# Reading a minibinder interface on UPF0235 protein YM304_42320

The target is UPF0235 protein YM304_42320 from Ilumatobacter, possibly one domain of it.

Target sequence: MAASDWWSATETGITMSIRATPGAKQSAVMEVGPDHVRIRLAARAVEGQANAALVAFVAKLCGVRKSAVTIRRGETSRIKLVAVDGIDAPPPTLT

Starting minibinder, the first template: MSKEEIKRLARLFAKEKLGKEDAELFLENYEDDPDEAEIINILIEYYKKGDYKAADEYLDEQYGDEAVKRMMKGFARYAFEILKSQ

In silico complex, binder last:
Amino acid sequence: MAASDWWSATETGITMSIRATPGAKQSAVMEVGPDHVRIRLAARAVEGQANAALVAFVAKLCGVRKSAVTIRRGETSRIKLVAVDGIDAPPPTLT
Amino acid sequence: MSKEEIKRLARLFAKEKLGKEDAELFLENYEDDPDEAEIINILIEYYKKGDYKAADEYLDEQYGDEAVKRMMKGFARYAFEILKSQ
Repeated sequence: MAASDWWSATETGITMSIRATPGAKQSAVMEVGPDHVRIRLAARAVEGQANAALVAFVAKLCGVRKSAVTIRRGETSRIKLVAVDGIDAPPPTLT
Repeated sequence: MSKEEIKRLARLFAKEKLGKEDAELFLENYEDDPDEAEIINILIEYYKKGDYKAADEYLDEQYGDEAVKRMMKGFARYAFEILKSQ
């Protein structure tokens, strides 16, 4: 199976590379690109609120509890590495 | 406008029109984002037509954060004025 550039399997789940932009009217997946997924978030442009909204939105997309979703700071401030425990691949809406 | 021209104008806008904290937030989140660039180009098209009501309605559809909405409106107007002067 060819490795994806935007997600990887882990021992407990997956990780995904996500660029999340706050301040939007509605949270939505904008594009599944080769390197990362772009998401607009309905959250104030304040780091704590944006991160909480990202966790909630990803948990909903993946069908897991929020406690299964962890934001790991990525290589850049704009792209975050998000871990999701309890699944072995991204949900169909991202494929 | 191209994504590169919008990126260049975003840096100028942040330097010339925003305070330090707002400039950092704007450049971190919105400077180099294809979705935000598309929104700016759509706003500019409304401004070219003189349809400022449609532009404001479009802004309301895209942004829920009032501070962000005001910054993006300001940027789109800034970009439009630069475009007109060329």

All structures and outcomes here are computed, not measured; each reported effect rests on an interface score from a structure prediction model.

## 1. Asp33Gln with Tyr63Asp

What happens when loop residue Asp33 becomes the neutral Gln33, while Tyr63, in another loop, becomes the acidic Asp63?

Prediction: The predicted effect is strongly negative, and the template stays as it is. In the template, Asp33 forms a salt bridge with the target's Arg19 and a hydrogen bond to its Thr21, while Tyr63 makes only slight contacts. The mutant has no reliably modelled interface, so its new contacts can't be read. Gln33 has no charge to offer Arg19, which probably contributes, but the edits aren't separated.

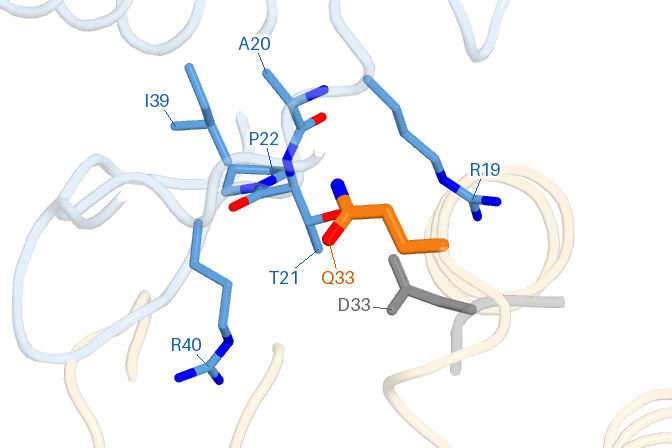
Asp33Gln laid onto the earlier design's pose, near target residues Arg19, Thr21 and Arg40; the old side chain is gray, the new one orange and the target blue. Here and below, any dashes link polar atoms that lie close in one sampled model; the text follows the consensus of the predictions, so the two can differ.

## 2. Pro34Ala

Pro34 sits at the start of helix 3. Does the smaller Ala34 serve as well?

Prediction: This edit is strongly disfavored by the calculation and is not kept. Pro34 rests against the target's Arg38 in the template, whereas the mutant's interface is too uncertain to describe. Alanine offers less surface to Arg38 and lacks proline's rigidity; either could matter, though the contacts can't settle it.

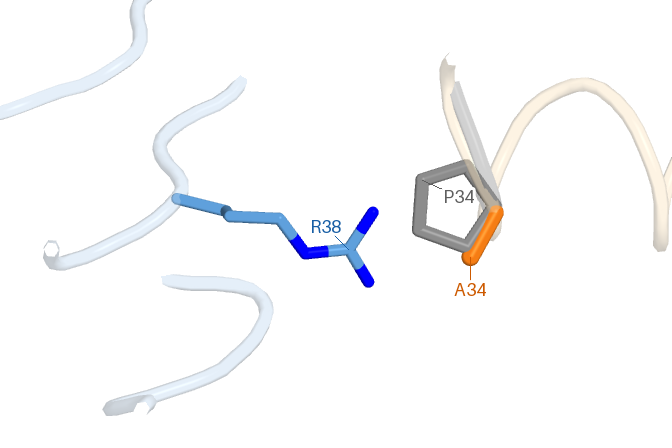
Pro34Ala beside the target's Arg38.

## 3. Leu25Ser

On helix 2, can the greasy Leu25 give way to the small, polar Ser25?

Prediction: Predicted affinity is essentially unchanged, and the template keeps Leu25. That leucine lies against the target's Ala45, a contact Ser25 doesn't hold. Elsewhere in the mutant, Glu36 settles against Thr21 and Val68 against Gly23. These gains may offset the lost hydrophobic contact.

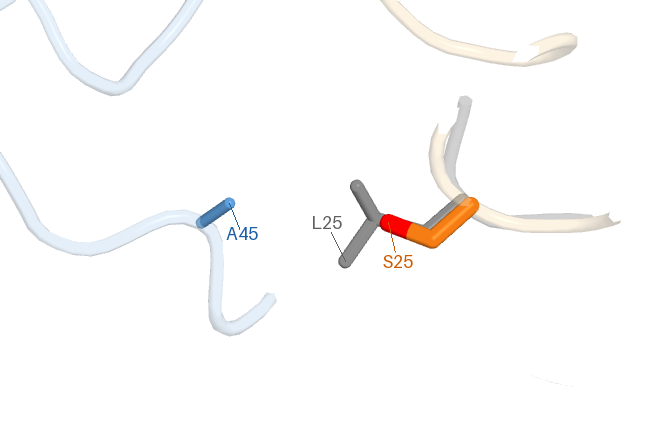
Leu25Ser beside the target's Ala45.

## 4. Gln62His with Asp65Glu

Gln62 is on helix 4, and Asp65 is in the loop that follows. What if they become His62 and Glu65 together?

Prediction: The pair is predicted to destabilize the complex severely, so neither edit goes forward. In the template, Gln62 uses its backbone to hydrogen-bond with Lys25 and Arg40. Asp65 pairs backbone to backbone with Gly23, and its side chain hydrogen-bonds to the backbone of Ala45. None of this can be traced confidently in the mutant. Glu65 keeps the charge but is longer, which may suit this close contact poorly; His62 could equally be to blame.

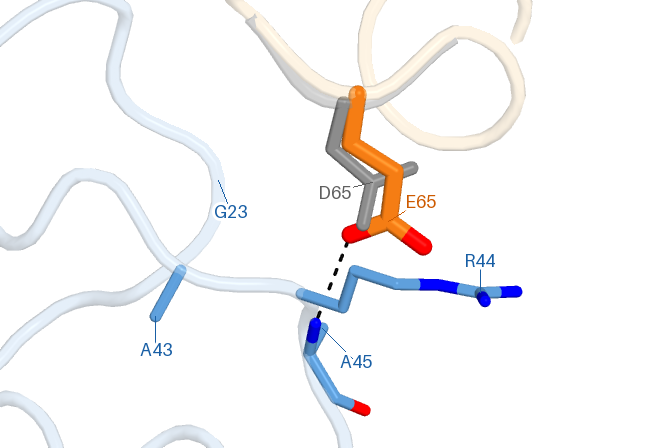
Asp65Glu near target residues Gly23, Arg44 and Ala45.

## 5. Asp35Glu

Asp35 lies on helix 3. Is the longer Glu35, with the same negative charge, an equal substitute?

Prediction: Predicted affinity falls, and Asp35 remains in the template. Both side chains touch the target's Met30 and form a salt bridge with its Arg38, so the main contacts survive. What changes is that Glu35 comes close to the binder's own Glu31. Repulsion between these two negative charges is a plausible cost.

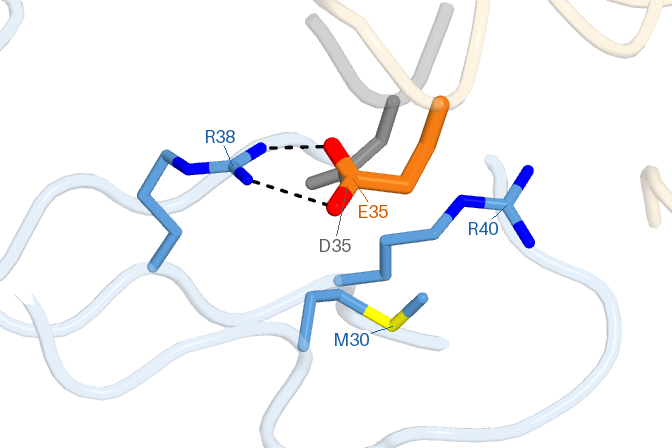
Asp35Glu near target residues Met30, Arg38 and Arg40.

## 6. Asp35Arg

What if the same helix 3 position carries a positive charge, as Arg35?

Prediction: The calculation disfavors the mutant, and the template doesn't change. Arg35 still lies against Met30, but the salt bridge with Arg38 is gone, and the new side chain sits near the target's Arg40. Placing a positive charge among arginines likely swaps attraction for repulsion.

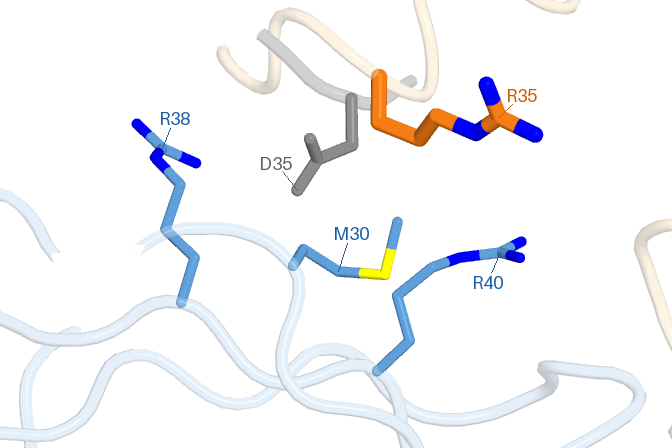
Asp35Arg near target residues Met30, Arg38 and Arg40.

## 7. Asp32Glu

Asp32 sits in the loop between helices 2 and 3. Does one more carbon in the side chain, giving Glu32, matter?

Prediction: The predicted effect is strongly negative, and the edit is dropped. Asp32 hydrogen-bonds to the target's Arg19 through its backbone, and the mutant has no dependable interface in which to look for that bond. Since the charge is the same, the larger size of Glu32 is the likelier problem, perhaps by disturbing the loop.

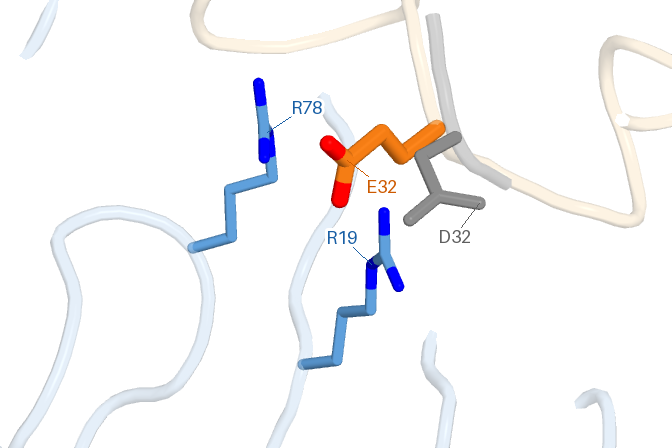
Asp32Glu near target residues Arg19 and Arg78.

## 8. Lys48Leu with Glu66Pro

Two charged residues change at once: Lys48 on helix 3 becomes Leu48, and Glu66 at the start of helix 5 becomes Pro66. What follows?

Prediction: The pair is predicted to stabilize the complex, and both edits enter the template. Neither position steadily touches the target before or after. The one reported gain is nearby, where Val68 now lies against Gly23. Pro66 may stiffen the start of its helix, but the contacts don't show which edit helps.

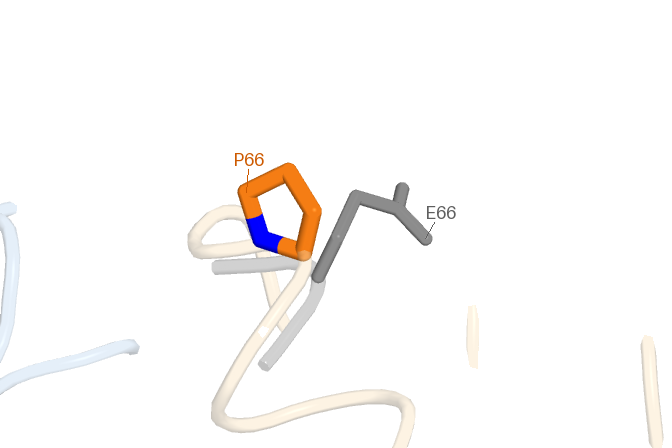
Glu66Pro, with no target residue close enough to be drawn.

## 9. Leu25Trp with Glu28Gln

On helix 2, Leu25 becomes the large aromatic Trp25 and Glu28 becomes the neutral Gln28. Is this a better surface?

Prediction: It is not, by this calculation: predicted affinity falls and the template is retained. Leu25 touches Ala45 and Val46, while Trp25 keeps only Ala45. Gln28 gains hydrogen bonds, from its side chain to the backbone of Thr76 and from its own backbone to Arg78. Losing a negative charge near Arg78 may outweigh them, although the edits can't be told apart.

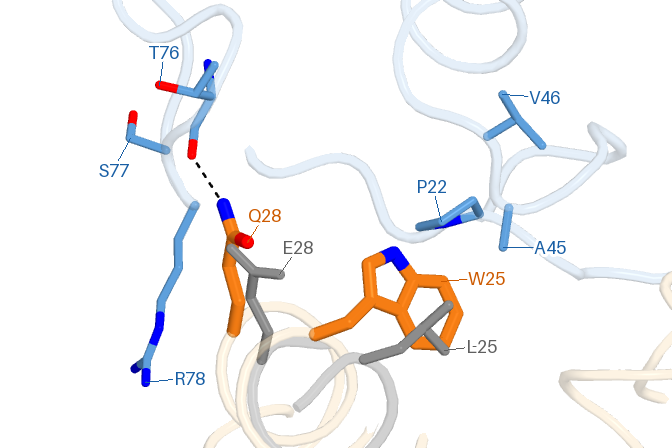
Leu25Trp and Glu28Gln near target residues Ala45, Val46, Thr76 and Arg78.

## 10. Ile40Thr

Ile40 is on helix 3. What does a switch to the more polar Thr40 do?

Prediction: The mutant is predicted to be far weaker, and Ile40 stays. Neither side chain steadily touches the target, and the mutant even gains contacts with Arg19, through the backbone of Asn29 and through Asp33. The interface therefore doesn't explain the loss. A polar group replacing a hydrophobic one may upset the binder's own packing.

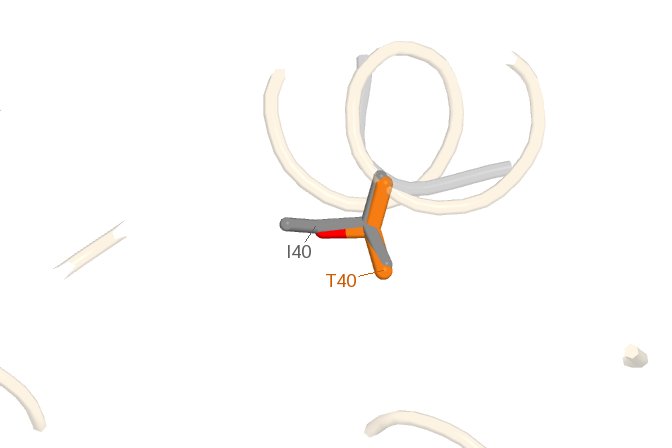
Ile40Thr, with no target residue close enough to be drawn.

## 11. Asp33Glu with Asp35Gly

Loop residue Asp33 gains length as Glu33, while Asp35 on helix 3 loses its side chain as Gly35. Can one make up for the other?

Prediction: Not fully, since the predicted effect is negative and the template holds. Asp33 hydrogen-bonds to Thr21 here; Glu33 instead forms salt bridges with Arg19 and Arg38. Gly35 gives up its own bridge to Arg38 and nearly all contact with Met30. The backbone bond from Asp32 to Arg19 also goes, while Glu28 gains one to the same arginine. The missing acid at 35 is a likely cost, but the edits came together.

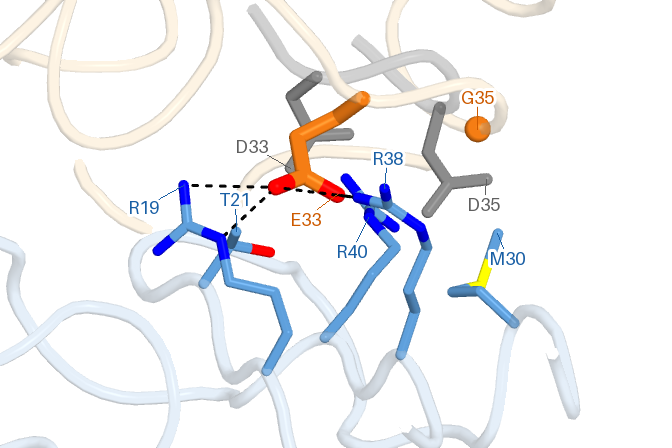
Asp33Glu and Asp35Gly near target residues Arg19, Thr21, Met30 and Arg38.

## 12. Tyr30Phe with Asp33Tyr

Tyr30, on helix 2, loses its hydroxyl as Phe30, and loop residue Asp33 becomes the aromatic Tyr33. How does the interface respond?

Prediction: The calculation disfavors this mutant by a large margin, and it is set aside. Tyr30 lies against Thr21 and hydrogen-bonds to the backbone of Pro22; Asp33 hydrogen-bonds to Thr21. The mutant's contacts aren't modelled with confidence. Phe30 can't make the hydroxyl's hydrogen bond and Tyr33 lacks the acid's charge, so either edit may be responsible.

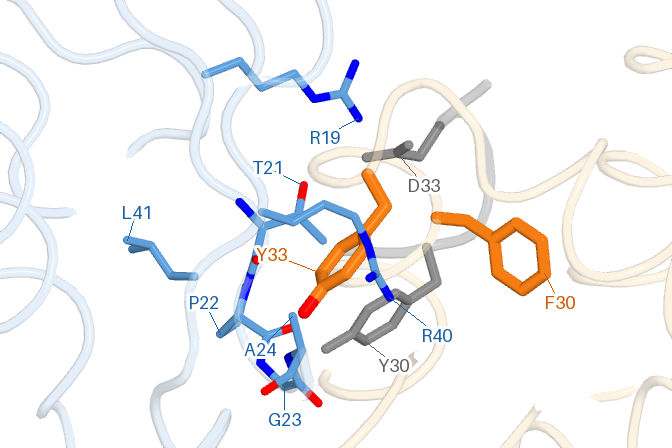
Tyr30Phe and Asp33Tyr laid onto the earlier design's pose, near target residues Arg19, Thr21 and Pro22.

## 13. Glu28Leu with Asp65Ser

Two acids are replaced: Glu28 on helix 2 by Leu28, and Asp65 in a loop by Ser65. Are they needed?

Prediction: The pair is predicted to destabilize the complex strongly, so both acids remain. Glu28 only grazes Thr76 and Arg78. Asp65 does much more, with backbone pairing to Gly23, a salt bridge with Arg44 and a side-chain hydrogen bond to the backbone of Ala45. No trustworthy interface is left to compare. Ser65 can't supply the charge for Arg44, a probable but unisolated cause.

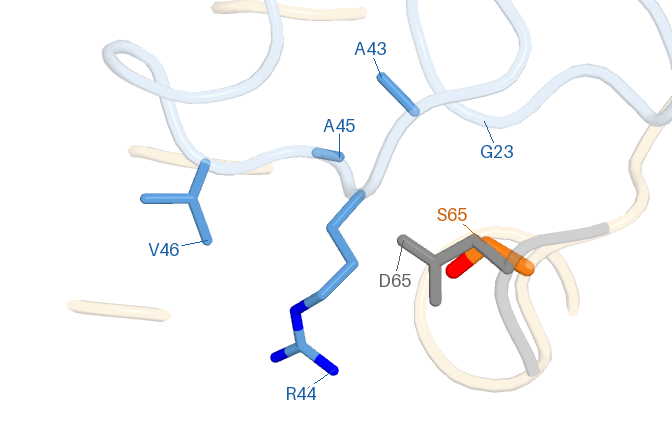
Asp65Ser near target residues Gly23, Arg44 and Ala45.

## 14. Glu31Ala

Glu31 sits in the loop just before Asp32. What if its charge is removed, leaving Ala31?

Prediction: Predicted affinity rises, and Ala31 joins the template. Neither side chain steadily touches the target. Next door, Asp32 gains a backbone hydrogen bond to Arg78, while Asn29 loses its contact with Pro22. Easing repulsion within a crowded run of acids is a reasonable guess at the cause.

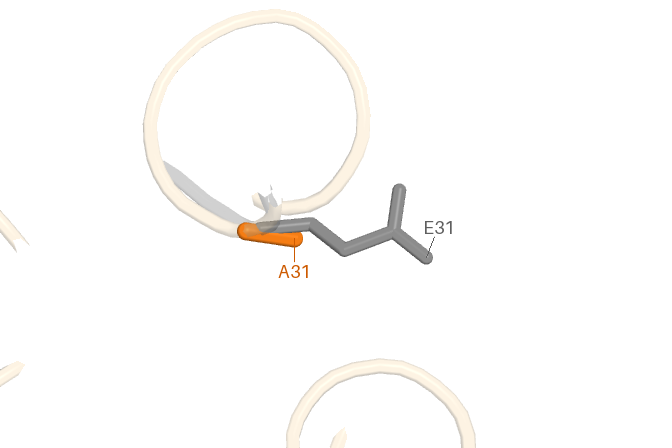
Glu31Ala, with no target residue close enough to be drawn.

## 15. Ile42Val with Gln62Asn

Both edits shorten a side chain: Ile42 to Val42 on helix 3, and Gln62 to Asn62 on helix 4. Is anything lost?

Prediction: The calculation sees practically no difference, and the template is kept. Position 42 doesn't steadily touch the target in either version. Asn62 preserves the hydrogen bonds to Lys25 and Arg40, which come from the backbone and so need not depend on this side chain.

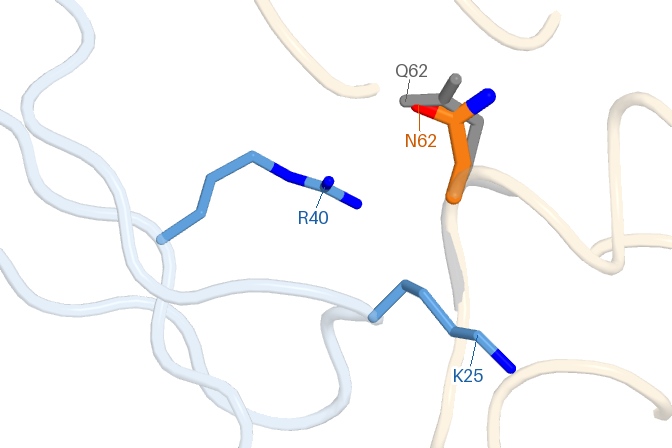
Gln62Asn near target residues Lys25 and Arg40.

## 16. Asp32Asn

Asn32 is close to Asp32 in size but has no charge. Is the shape enough in this loop?

Prediction: Shape alone falls short: predicted affinity drops, and Asp32 stays. In the template it forms a salt bridge with Arg78 and backbone hydrogen bonds to Arg19 and Arg78. Asn32 holds no steady contact with the target. Without the negative charge, its attraction to the arginines is probably weaker.

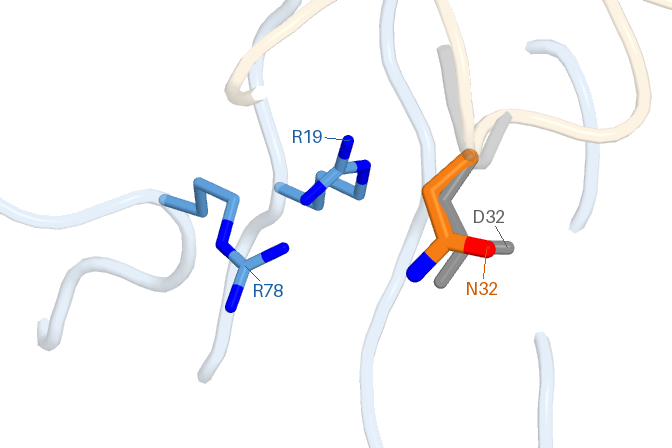
Asp32Asn near target residues Arg19 and Arg78.

## 17. Glu36Thr with Ile39Asp

On helix 3, Glu36 becomes Thr36 and Ile39 becomes Asp39, in effect moving an acid along the helix. Does it work from there?

Prediction: The predicted effect is strongly negative, and neither edit is adopted. Glu36 touches Thr21 and forms a salt bridge with Arg40. Asp39 takes over that bridge, but Thr36 holds nothing steadily. Asp32 loses its backbone bonds to Arg19 and Arg78, and Asp33 its bridge to Arg19; Asn29 regains Pro22. One bridge to Arg40 evidently doesn't offset these losses, whichever edit causes them.

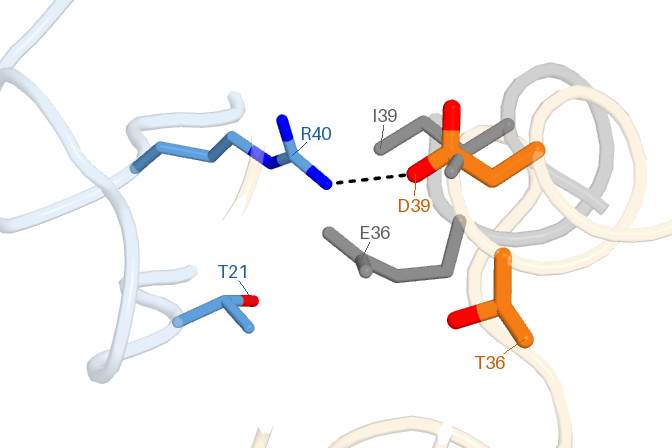
Glu36Thr and Ile39Asp near target residues Thr21 and Arg40.

## 18. Asn29Asp

Asn29 lies on helix 2. With arginines nearby, does a negative charge at Asp29 help?

Prediction: The edit is disfavored by the calculation, and Asn29 is kept. Asn29 lightly touches Ala20, Thr21 and Pro22; Asp29 shifts to equally light contact with Arg19, Thr21 and Arg78. Meanwhile Asp32 loses its backbone bond to Arg78. The added acid may compete with those already there.

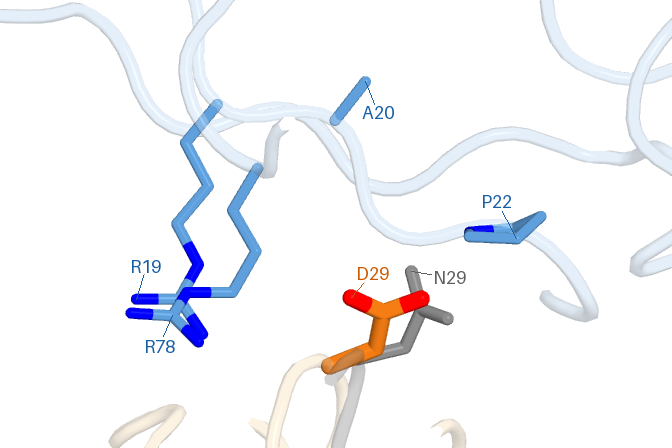
Asn29Asp near target residues Arg19, Pro22 and Arg78.

## 19. Asp35Gly

What if helix 3 simply goes without a side chain at position 35, as Gly35?

Prediction: The mutant is predicted to bind less well, and the template stands. Asp35 touches Met30 and forms a salt bridge with Arg38; Gly35 keeps neither. Asn29 regains Pro22, but Asp32 loses its backbone bond to Arg78. Loss of the charged side chain is the simplest explanation.

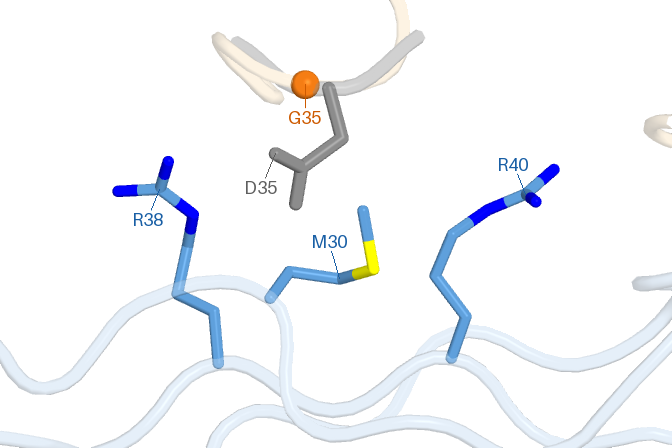
Asp35Gly near target residues Met30, Arg38 and Arg40.

## Which design comes out best?

The best design is the start plus Lys48Leu, Glu66Pro and Glu31Ala, and it is predicted to be far better than the start.

Final sequence: MSKEEIKRLARLFAKEKLGKEDAELFLENYADDPDEAEIINILIEYYLKGDYKAADEYLDEQYGDPAVKRMMKGFARYAFEILKSQ

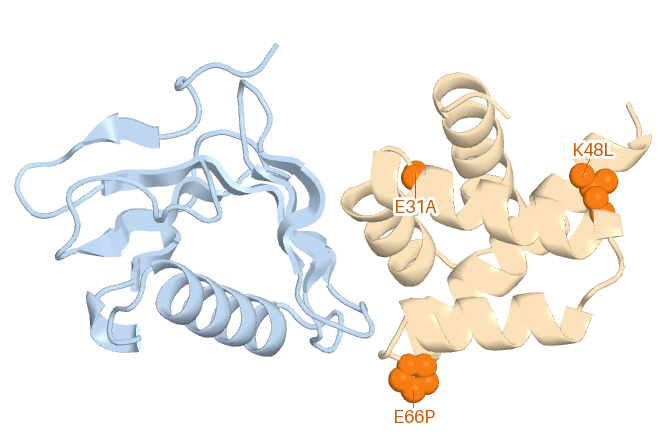
The whole final complex, with the target pale blue, the binder pale orange and the side chains that differ from the start shown as orange spheres.

## What does this target want from a binder?

The predictions favor short acids facing the target's arginines. Asp35 is the clearest case: Glu, Arg and Gly are all disfavored there. Asp32 seems to need both its size and its charge, since Glu and Asn each do worse. Asp33 and Glu36 also serve arginines, but their edits were always paired, so their separate worth is less certain. More acid isn't automatically better, as Asn29Asp shows.

Pro34 is best left alone. Tyr30, with its ring and hydroxyl, and Asp65, beside Gly23, Arg44 and Ala45, look worth keeping, though neither was tested alone. Position 25 tolerates a polar Ser, and Trp brought no gain in its pair. Position 62 works mainly through its backbone: Asn is tolerated, while His failed only alongside Asp65Glu.

Residues away from the target count too. The predictions favor Ala31, and Leu48 with Pro66 as a pair, but warn against a polar Thr at position 40. What to avoid is positive charge facing the arginines, lengthened acids at 32 and 35, and the loss of either acid.